# Side-chain changes in a nanobody against a Shewanella anti-sigma factor

The starting design was a 126-residue nanobody (VHH) modelled against a largely helical face of an anti-sigma regulatory factor (Ser/Thr protein kinase) from Shewanella. All structures and changes in binding were computed by a model, not measured.

Target sequence: MNSIQLNLSQKIWSSKLLCAELEQFLQQNSVRTQQRFKVITCILEALSNVLEHTDSHLEQIVVILHCDQEIITIDLLDNSPYTPIDDQVDCPSPFSLSGRGLWIIQNWMDQMRFQASVAGTHLRLSLLR

Starting binder sequence: QVQLVESGGGLVQPGGSLRLSCAASGFTLEDEFFVWVGWFRQAPGQGLEAVAAIFTYSGSIYYADSVKGRFTISRDNSKNTLYLQMNSLRAEDTAVYYCAAFFLTSDPRGLVRWYWGQGTLVTVSS

Co-folded model of the target and the binder:
Amino acid sequence: MNSIQLNLSQKIWSSKLLCAELEQFLQQNSVRTQQRFKVITCILEALSNVLEHTDSHLEQIVVILHCDQEIITIDLLDNSPYTPIDDQVDCPSPFSLSGRGLWIIQNWMDQMRFQASVAGTHLRLSLLR
Amino acid sequence: QVQLVESGGGLVQPGGSLRLSCAASGFTLEDEFFVWVGWFRQAPGQGLEAVAAIFTYSGSIYYADSVKGRFTISRDNSKNTLYLQMNSLRAEDTAVYYCAAFFLTSDPRGLVRWYWGQGTLVTVSS
């Protein structure tokens, strides 16, 4: 199976279980360590960003990770109103905590696409293998 | 309460070596909620680049392509210290180097937490 949906309601309290599940899935799909580092960091940043900056609750968020032979894809769906963002974000200084997560995602992923969905907002991240 | 303090930066000639240290306090580098610990750098006029990292739960190690074979990340858990051994240094390695840790909390309103040191300058120049 080349897709996994994260069970956020039961696994968010244990970084060992959450990260181990992600690492195991990526390893089973033969994803290199460099890409595992980027994907795991970006999933957690994106999830944290939604929880911190929207009214979404954890149980209202769906995260799907998909691997095929050419692309690793992350789909994050929440019920927050869609707001277009600037697709060019300046590199923040290490002393600035705001905006760092978006910059990391934008620079570590090959594609970042925000779009409206029927229920709210859909973020798609892609990393070429 | 976590603090990361870098040391070991300085001026070095091309082809030389430096060893950076990052002393951690407030948590152990083996804490179960760390996702990874590592080194970043920022050269003048450039963005922040991840240099090397250790996944804490698996021990897997990431290196940027630009440093593979020249840099080695390691840690000494008894001293709660992360190291970056930098060999065969080049002018393009000139940057401020930051120790960083990526921590997953149990609080959904602060799910991830980055810990950063203040940085140590490495200058590679004749």
């Amino acid at each position: 199976m080349n897709s996994i949906q994260l069970n956020l309601s039961q696994k968010i309290w244990s970084s060992k279980l959450l990260c181990a599940e992600l690492e195991q899935f990526l390893q089973q799909n033969s994803v290199r360590t460099q890409q595992r580092f980027k994907v795991i960091t970006c999933i957690l940043e994106a999830l944290s960003n939604v929880l911190e900056h929207t009214d979404s609750h954890l149980e209202q968020i769906v995260v799907i990770l998909h691997c095929d032979q050419e692309i690793i894809t992350i789909d994050l769906l929440d019920n927050s109103p869609y707001t277009p963002i600037d697709d060019q974000v300046d590199c923040p200084s290490p002393f600035s905590l705001s905006g760092r997560g978006l910059w990391i995602i934008q620079n570590w992923m090959d594609q970042m696409r925000f779009q409206a969905s029927v229920a709210g907002t859909h973020l798609r991240l892609s990393l070429l293998r | 309460q976590v603090q990361l303090v870098e040391s070991g930066g300085g001026l070095v000639q091309p082809g030389g070596s430096l060893r950076l240290s990052c002393a951690a306090s407030g948590f152990t580098l083996e804490d179960e909620f760390f996702v990874w610990v590592g080194w970043f750098r920022q050269a003048p006029g450039q963005g922040l680049e991840a240099v090397a990292a250790i996944f804490t739960y698996s021990g897997s190690i990431y290196y940027a392509d630009s440093v593979k074979g020249r840099f080695t990340i390691s840690r000494d858990n008894s001293k709660n210290t992360l190291y970056l051994q930098m060999n065969s240094l080049r002018a393009e390695d000139t940057a401020v180097y930051y120790c960083a840790a990526f921590f997953l909390t149990s609080d959904p309103r602060g799910l991830v937490r980055w810990y950063w040191g203040q940085g140590t300058l490495v200058t590679v120049s004749s």

Residues were numbered sequentially along each chain, not by an antibody scheme. The binder's Trp36 in CDR1 and Ala53, Phe55 and Tyr62 in CDR2 gathered around target Phe37, while binder Tyr57 lay against target Cys19 and Glu23. CDR3 followed the target helix from Thr41 to Leu51 and reached target Trp13. Framework residues touched target Arg100, Trp103 and Trp108.

Each trial mutated the current lead, the best binder up to that point.

## 1. Phe102 to Thr

According to the prediction, Phe102 to Thr made the binder worse at holding the target. The CDR3 phenyl ring had rested on target Thr41 and Leu44, whereas threonine made no lasting contact. The short, polar side chain probably could not cover this part of the helix. The starting design remained the current lead.

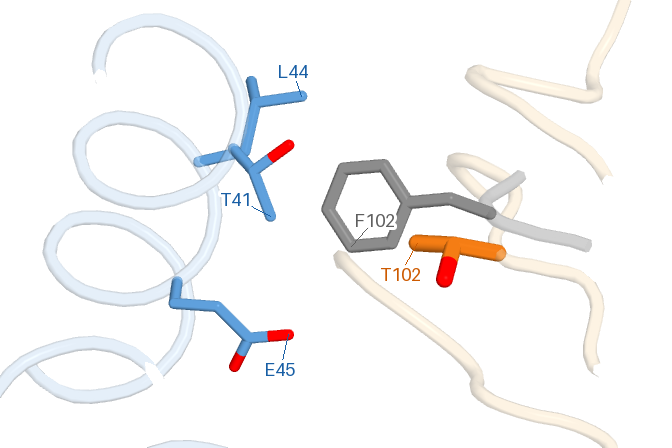
Phe102 to Thr, with the old side chain in gray, the new one in orange and target Thr41, Leu44 and Glu45 in blue. Dashes in these pictures mark polar contacts in a single prediction; the discussion ignores those that don't recur across predictions.

## 2. Pro108 to Val and Leu111 to Val

For Pro108 to Val with Leu111 to Val, the computed result was essentially no change from the current lead. Binder residue 108 traded a glancing contact with target Leu51 for one with Gln10. Binder Leu111 had lain against target Ile12, Leu47, Ser48 and Leu51, while the shorter valine met only Glu52. The leucine's hydrophobic contacts thus appeared dispensable, at least in this pairing. Neither mutation was kept.

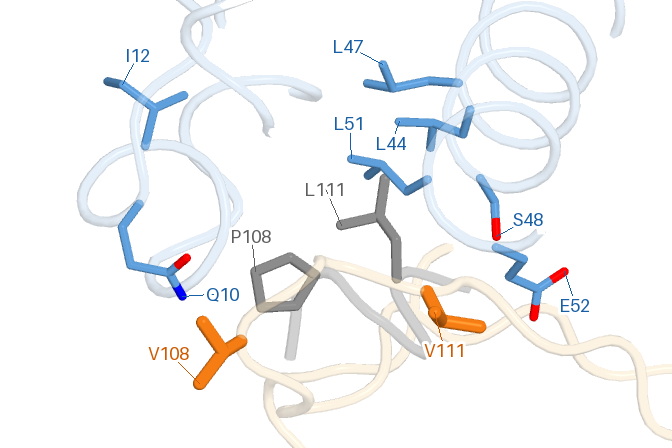
Pro108 to Val and Leu111 to Val, with target Gln10, Ile12, Leu47, Ser48, Leu51 and Glu52.

## 3. Glu32 to Asp

When Glu32 to Asp was introduced, the modelled complex was about as tight as before. A backbone hydrogen bond at this CDR1 position moved from target Ser15 to Lys16. Aspartate preserved the negative charge, and a backbone-mediated bond may depend little on side-chain length. The current lead kept Glu32.

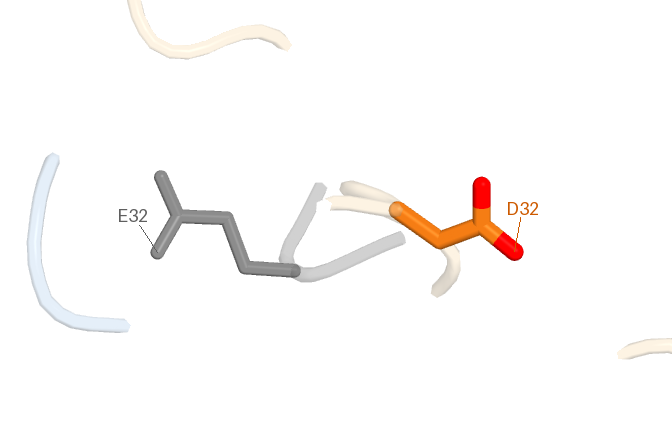
Glu32 to Asp, with the old binder overlaid on the new pose.

## 4. Phe33 to Trp

The binder bearing Phe33 to Trp was predicted to stick to the target about as well as the current lead. Phenylalanine had only grazed target Ser15, and the larger indole settled against target Ser14. A small polar serine probably offered the extra ring little surface to bury. The mutation was dropped.

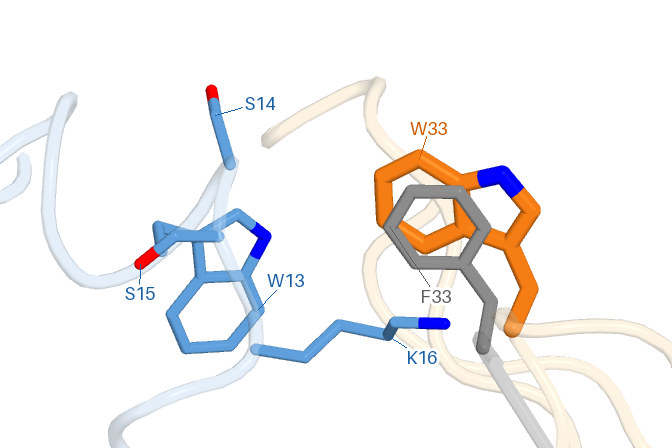
Phe33 to Trp, with target Trp13, Ser14, Ser15 and Lys16.

## 5. Ile61 to Thr

In the prediction, Ile61 to Thr left the binder no better or worse at holding the target. Both side chains merely brushed target Thr33, which suggested that this CDR2 position lay at the rim, where hydrophobicity mattered little. Ile61 was retained.

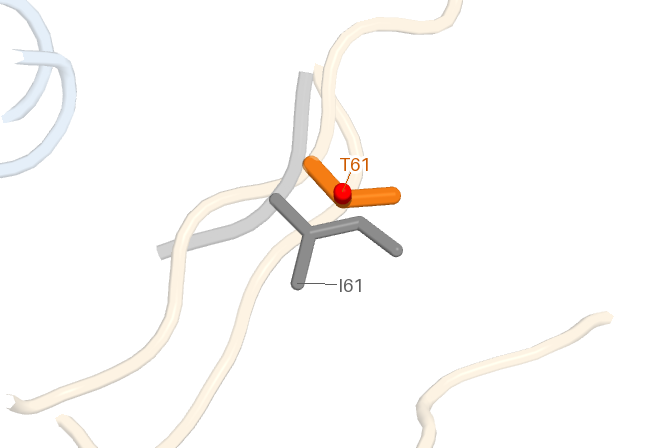
Ile61 to Thr in the binder.

## 6. Phe102 to Trp and Arg109 to Tyr

Phe102 to Trp with Arg109 to Tyr gave a computed regression from the current lead. Tryptophan kept the contacts with target Thr41 and Leu44 and added packing and a hydrogen bond to Glu45, but binder Trp114 lost contact with target Thr41. Binder residue 109 stayed peripheral, near target Glu52. Crowding by the indole or loss of positive charge near that glutamate could have been responsible, but the trial did not separate them. Both mutations were discarded.

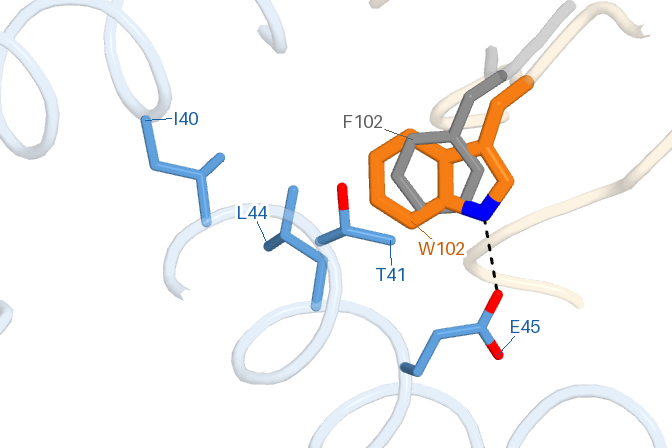
Phe102 to Trp, with target Ile40, Thr41, Leu44 and Glu45.

## 7. Phe102 to Tyr and Ser106 to Pro

With Phe102 to Tyr and Ser106 to Pro introduced, the predicted strength of the complex was little different. Tyrosine preserved the ring's contacts with target Thr41 and Leu44 and hydrogen-bonded to Glu45. Proline touched target Trp13 more lightly than serine had, although nearby CDR3 residues gained contacts there. As in trial 6, a new bond to target Glu45 came with no overall gain. The current lead was unchanged.

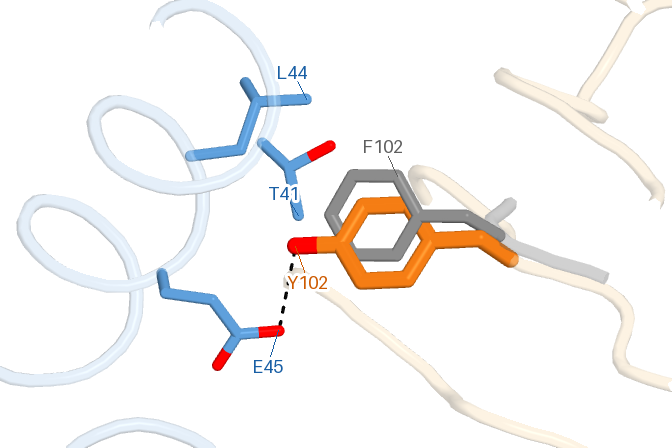
Phe102 to Tyr, with target Thr41, Leu44 and Glu45.

## 8. Ser60 to Tyr and Phe102 to Thr

The binder carrying Ser60 to Tyr and Phe102 to Thr was expected to stick less well than the current lead. Binder residue 60 exchanged a marginal contact with target Glu23 for one with Arg36, and threonine again gave up the packing on target Thr41 and Leu44. Given trial 1, the missing ring at binder position 102 was the likely cause. Neither mutation went forward.

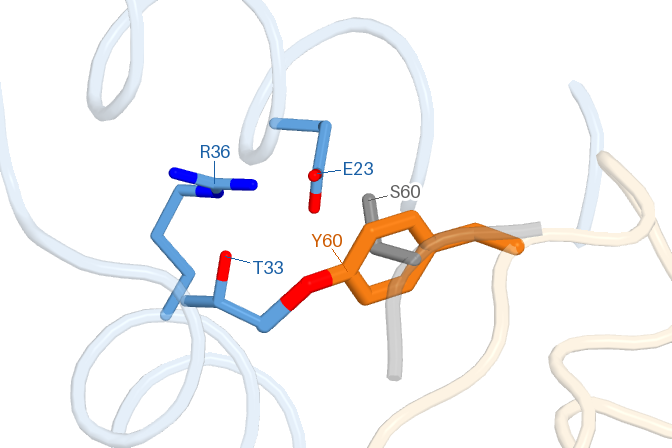
Ser60 to Tyr, with target Glu23, Thr33 and Arg36.

## 9. Ile61 to Glu

According to the model, Ile61 to Glu made no appreciable difference to the binder's hold. Like isoleucine and threonine, glutamate only skimmed target Thr33. Tolerance of even a charge supported the view that this side chain faced mostly solvent. The mutation was not adopted.

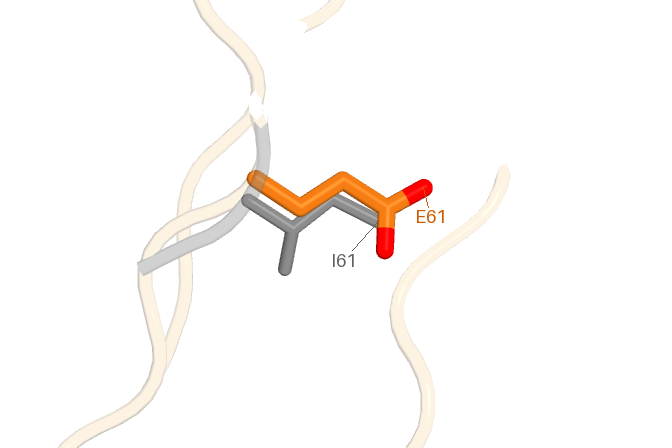
Ile61 to Glu in the binder.

## 10. Pro108 to Val and Trp114 to Asn

For Pro108 to Val with Trp114 to Asn, predicted binding was level with the current lead. Valine leaned on target Trp13, where proline had only grazed target Leu51. Asparagine lost the indole's packing on target Thr41 and Ile104 but kept a hydrogen bond to Glu45. That bond may have mattered more than bulk, or the valine may have offset a loss. Both mutations were set aside.

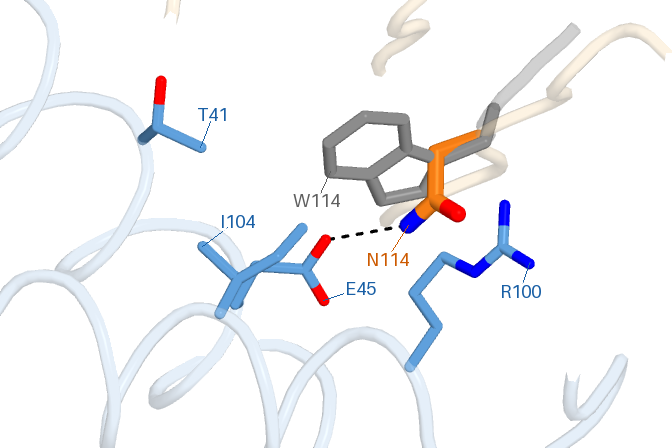
Trp114 to Asn, with target Thr41, Glu45, Arg100 and Ile104.

## 11. Phe33 to Tyr and Ser106 to Met

When Phe33 to Tyr and Ser106 to Met were introduced, the computed complex was neither clearly tighter nor weaker. Tyrosine reached target Ser14, as tryptophan had in trial 4. Methionine, despite its length, made less contact with target Trp13 than serine had. The added bulk seemed to offer little, and the current lead stood.

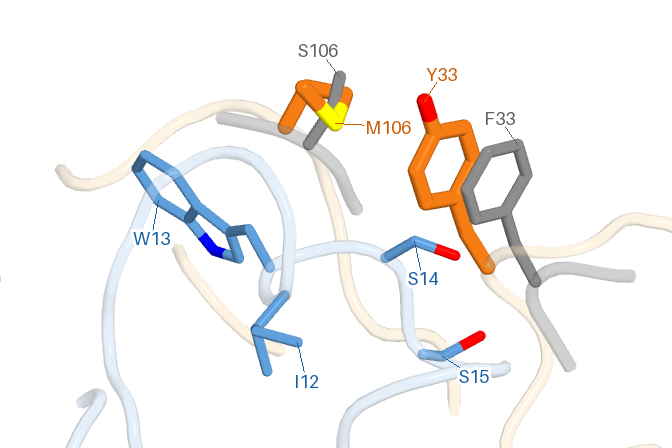
Phe33 to Tyr and Ser106 to Met, with target Ile12, Trp13, Ser14 and Ser15.

## 12. Phe34 to Leu

The binder bearing Phe34 to Leu was predicted to stick to the target better than the current lead. Neither residue made a persistent target contact, so the contacts did not explain the gain. An indirect effect of the smaller side chain on the shape of CDR1 was one possibility. This variant became the current lead.

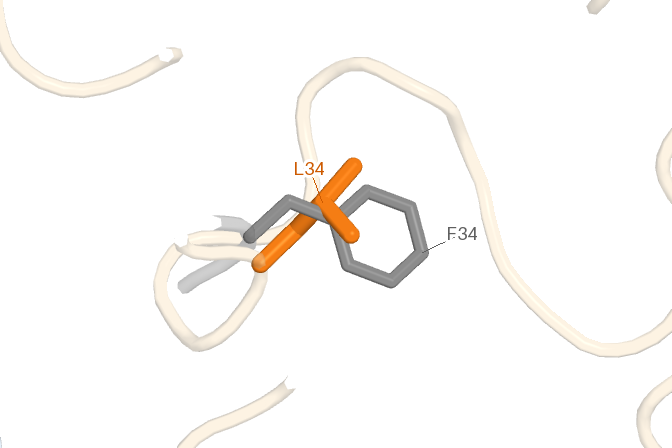
Phe34 to Leu in the binder.

## 13. Phe33 to Leu and Tyr57 to Phe

According to the prediction, Phe33 to Leu with Tyr57 to Phe made the binder better at holding the target. In the current lead, binder Phe33 rested on target Ser14, and leucine did the same. Without its hydroxyl, the ring at binder position 57 lost a hydrogen bond to target Glu23, stayed against Cys19 and Glu23, and exchanged Ala20 for Ile40. Binder Ser58 gained packing on target Glu23, and CDR3 gained contacts with target Trp13.

A less polar ring may have suited the nonpolar surface of target Cys19 and Ile40, although neither mutation was tested alone. Both were carried forward with Leu34.

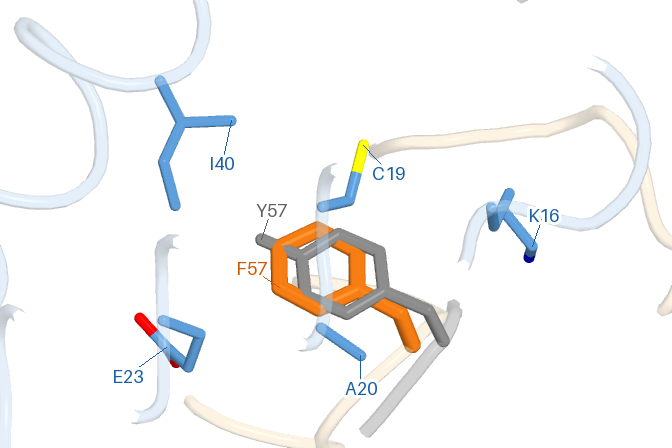
Tyr57 to Phe, with target Lys16, Cys19, Ala20, Glu23 and Ile40.

## 14. Tyr62 to Trp

Tyr62 to Trp registered in the model as no real change from the current lead. Both rings lay against target Thr33, Gln34 and Phe37, while contacts elsewhere were both gained and lost. Tyrosine apparently covered this patch well enough already, and it was retained.

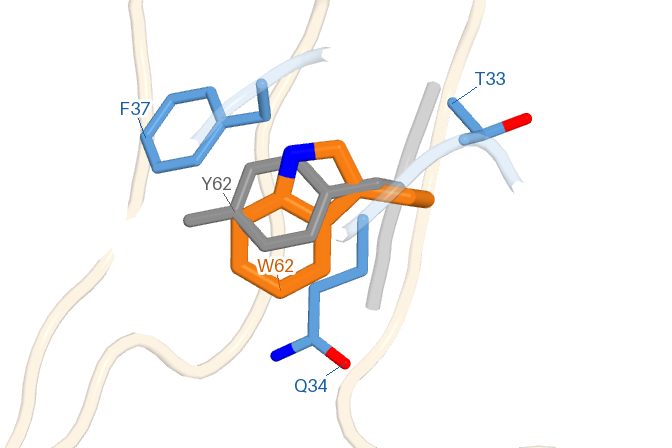
Tyr62 to Trp, with target Thr33, Gln34 and Phe37.

## 15. Glu32 to Leu and Leu34 to His

When Glu32 to Leu and Leu34 to His were introduced, the predicted complex was weaker. Both positions kept the backbone hydrogen bonds to target Lys16 seen in the current lead. However, binder Thr56 lost its hydrogen bond to that lysine, and binder Leu111 lost its backbone bond to target Trp13. Removing a negative charge near the lysine, or placing a polar ring at binder position 34, might have been unfavorable, but their effects were not isolated. Neither mutation was kept.

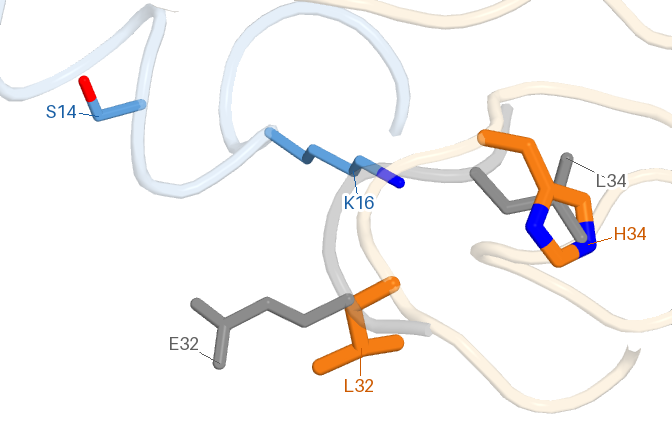
Glu32 to Leu and Leu34 to His, with target Ser14 and Lys16.

## 16. Ser58 to Asp

The binder with Ser58 to Asp was computed to stick less well than the current lead. The serine had touched and hydrogen-bonded to target Glu23, whereas aspartate set one negative charge beside another. Binder Phe55 also lost contact with target Glu23 and Thr33, as did binder Phe57 with target Ile40. Repulsion probably loosened this stretch of CDR2. Ser58 stayed.

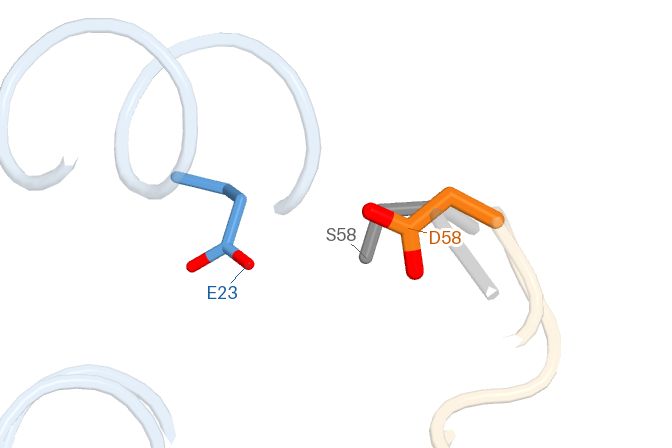
Ser58 to Asp, with target Glu23.

## 17. Leu111 to Gly

In the prediction, Leu111 to Gly made the binder better at holding the target. Leucine had lain against target Trp13, Ser48 and Leu51, with backbone hydrogen bonds to Trp13 and Ser48. Glycine only lightly touched target Trp13, Ser48 and Glu52. Meanwhile, the backbone bonds of binder Glu32 and Leu34 moved from target Lys16 to Ser15.

The reduced local contact did not explain the gain. Because the valine variant in trial 2 had been neutral, glycine's backbone freedom or complete lack of a side chain may have let the binder seat differently. The mutation was kept.

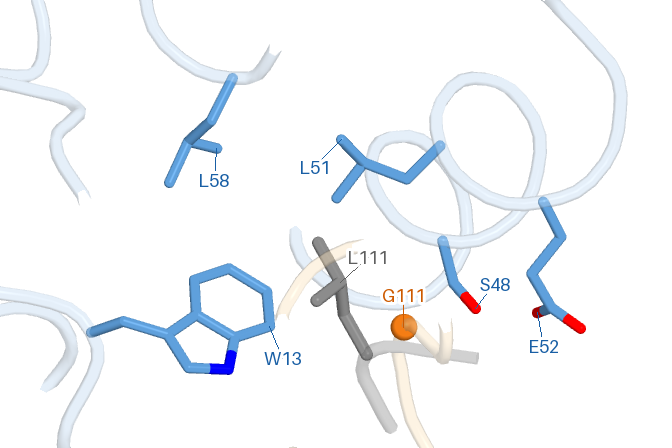
Leu111 to Gly, with target Trp13, Ser48, Leu51, Glu52 and Leu58.

## The best design and what the target favored

The best design overall combined Phe33 to Leu, Phe34 to Leu, Tyr57 to Phe and Leu111 to Gly. Its predicted binding ranked far above that of the start, and its interface was modelled with confidence.

Final binder sequence: QVQLVESGGGLVQPGGSLRLSCAASGFTLEDELLVWVGWFRQAPGQGLEAVAAIFTFSGSIYYADSVKGRFTISRDNSKNTLYLQMNSLRAEDTAVYYCAAFFLTSDPRGGVRWYWGQGTLVTVSS

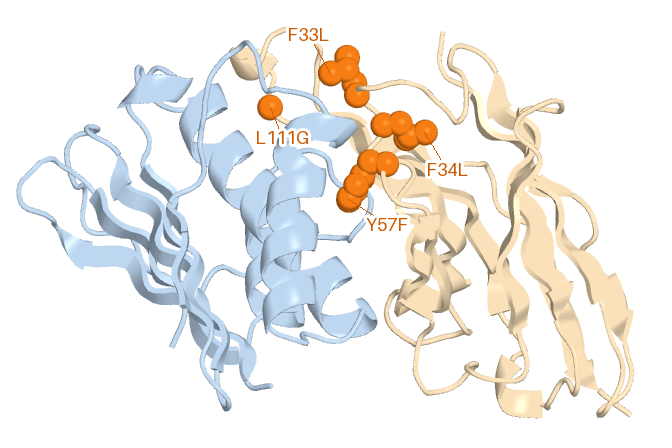
The final complex, with the target in pale blue, the binder in pale orange and the side chains that differ from the start as orange spheres.

The predictions favored aromatic coverage of the target's helices. Binder Trp36, Phe55 and Tyr62 surrounded target Phe37, although only Tyr62 was varied. Binder Phe57, adopted together with Leu33, lay along the target helix from Ser15 to Glu23. Binder position 102 was best served by a ring over target Thr41 and Leu44: phenylalanine sufficed, tyrosine was tolerated in a pair, and the pair containing tryptophan fared worse.

Near the target's acidic residues, the favored design used neutral hydrogen-bond donors, with binder Ser58 and Ser60 at target Glu23 and binder Trp114 at target Glu45. Less bulk was preferred at binder positions 34 and 111, as leucine and glycine, while position 61 was permissive.

The predictions argued against a negative charge beside target Glu23, a short polar residue at binder position 102, and the combination of binder Leu32 and His34. Larger rings at binder positions 33 and 62 brought no predicted benefit.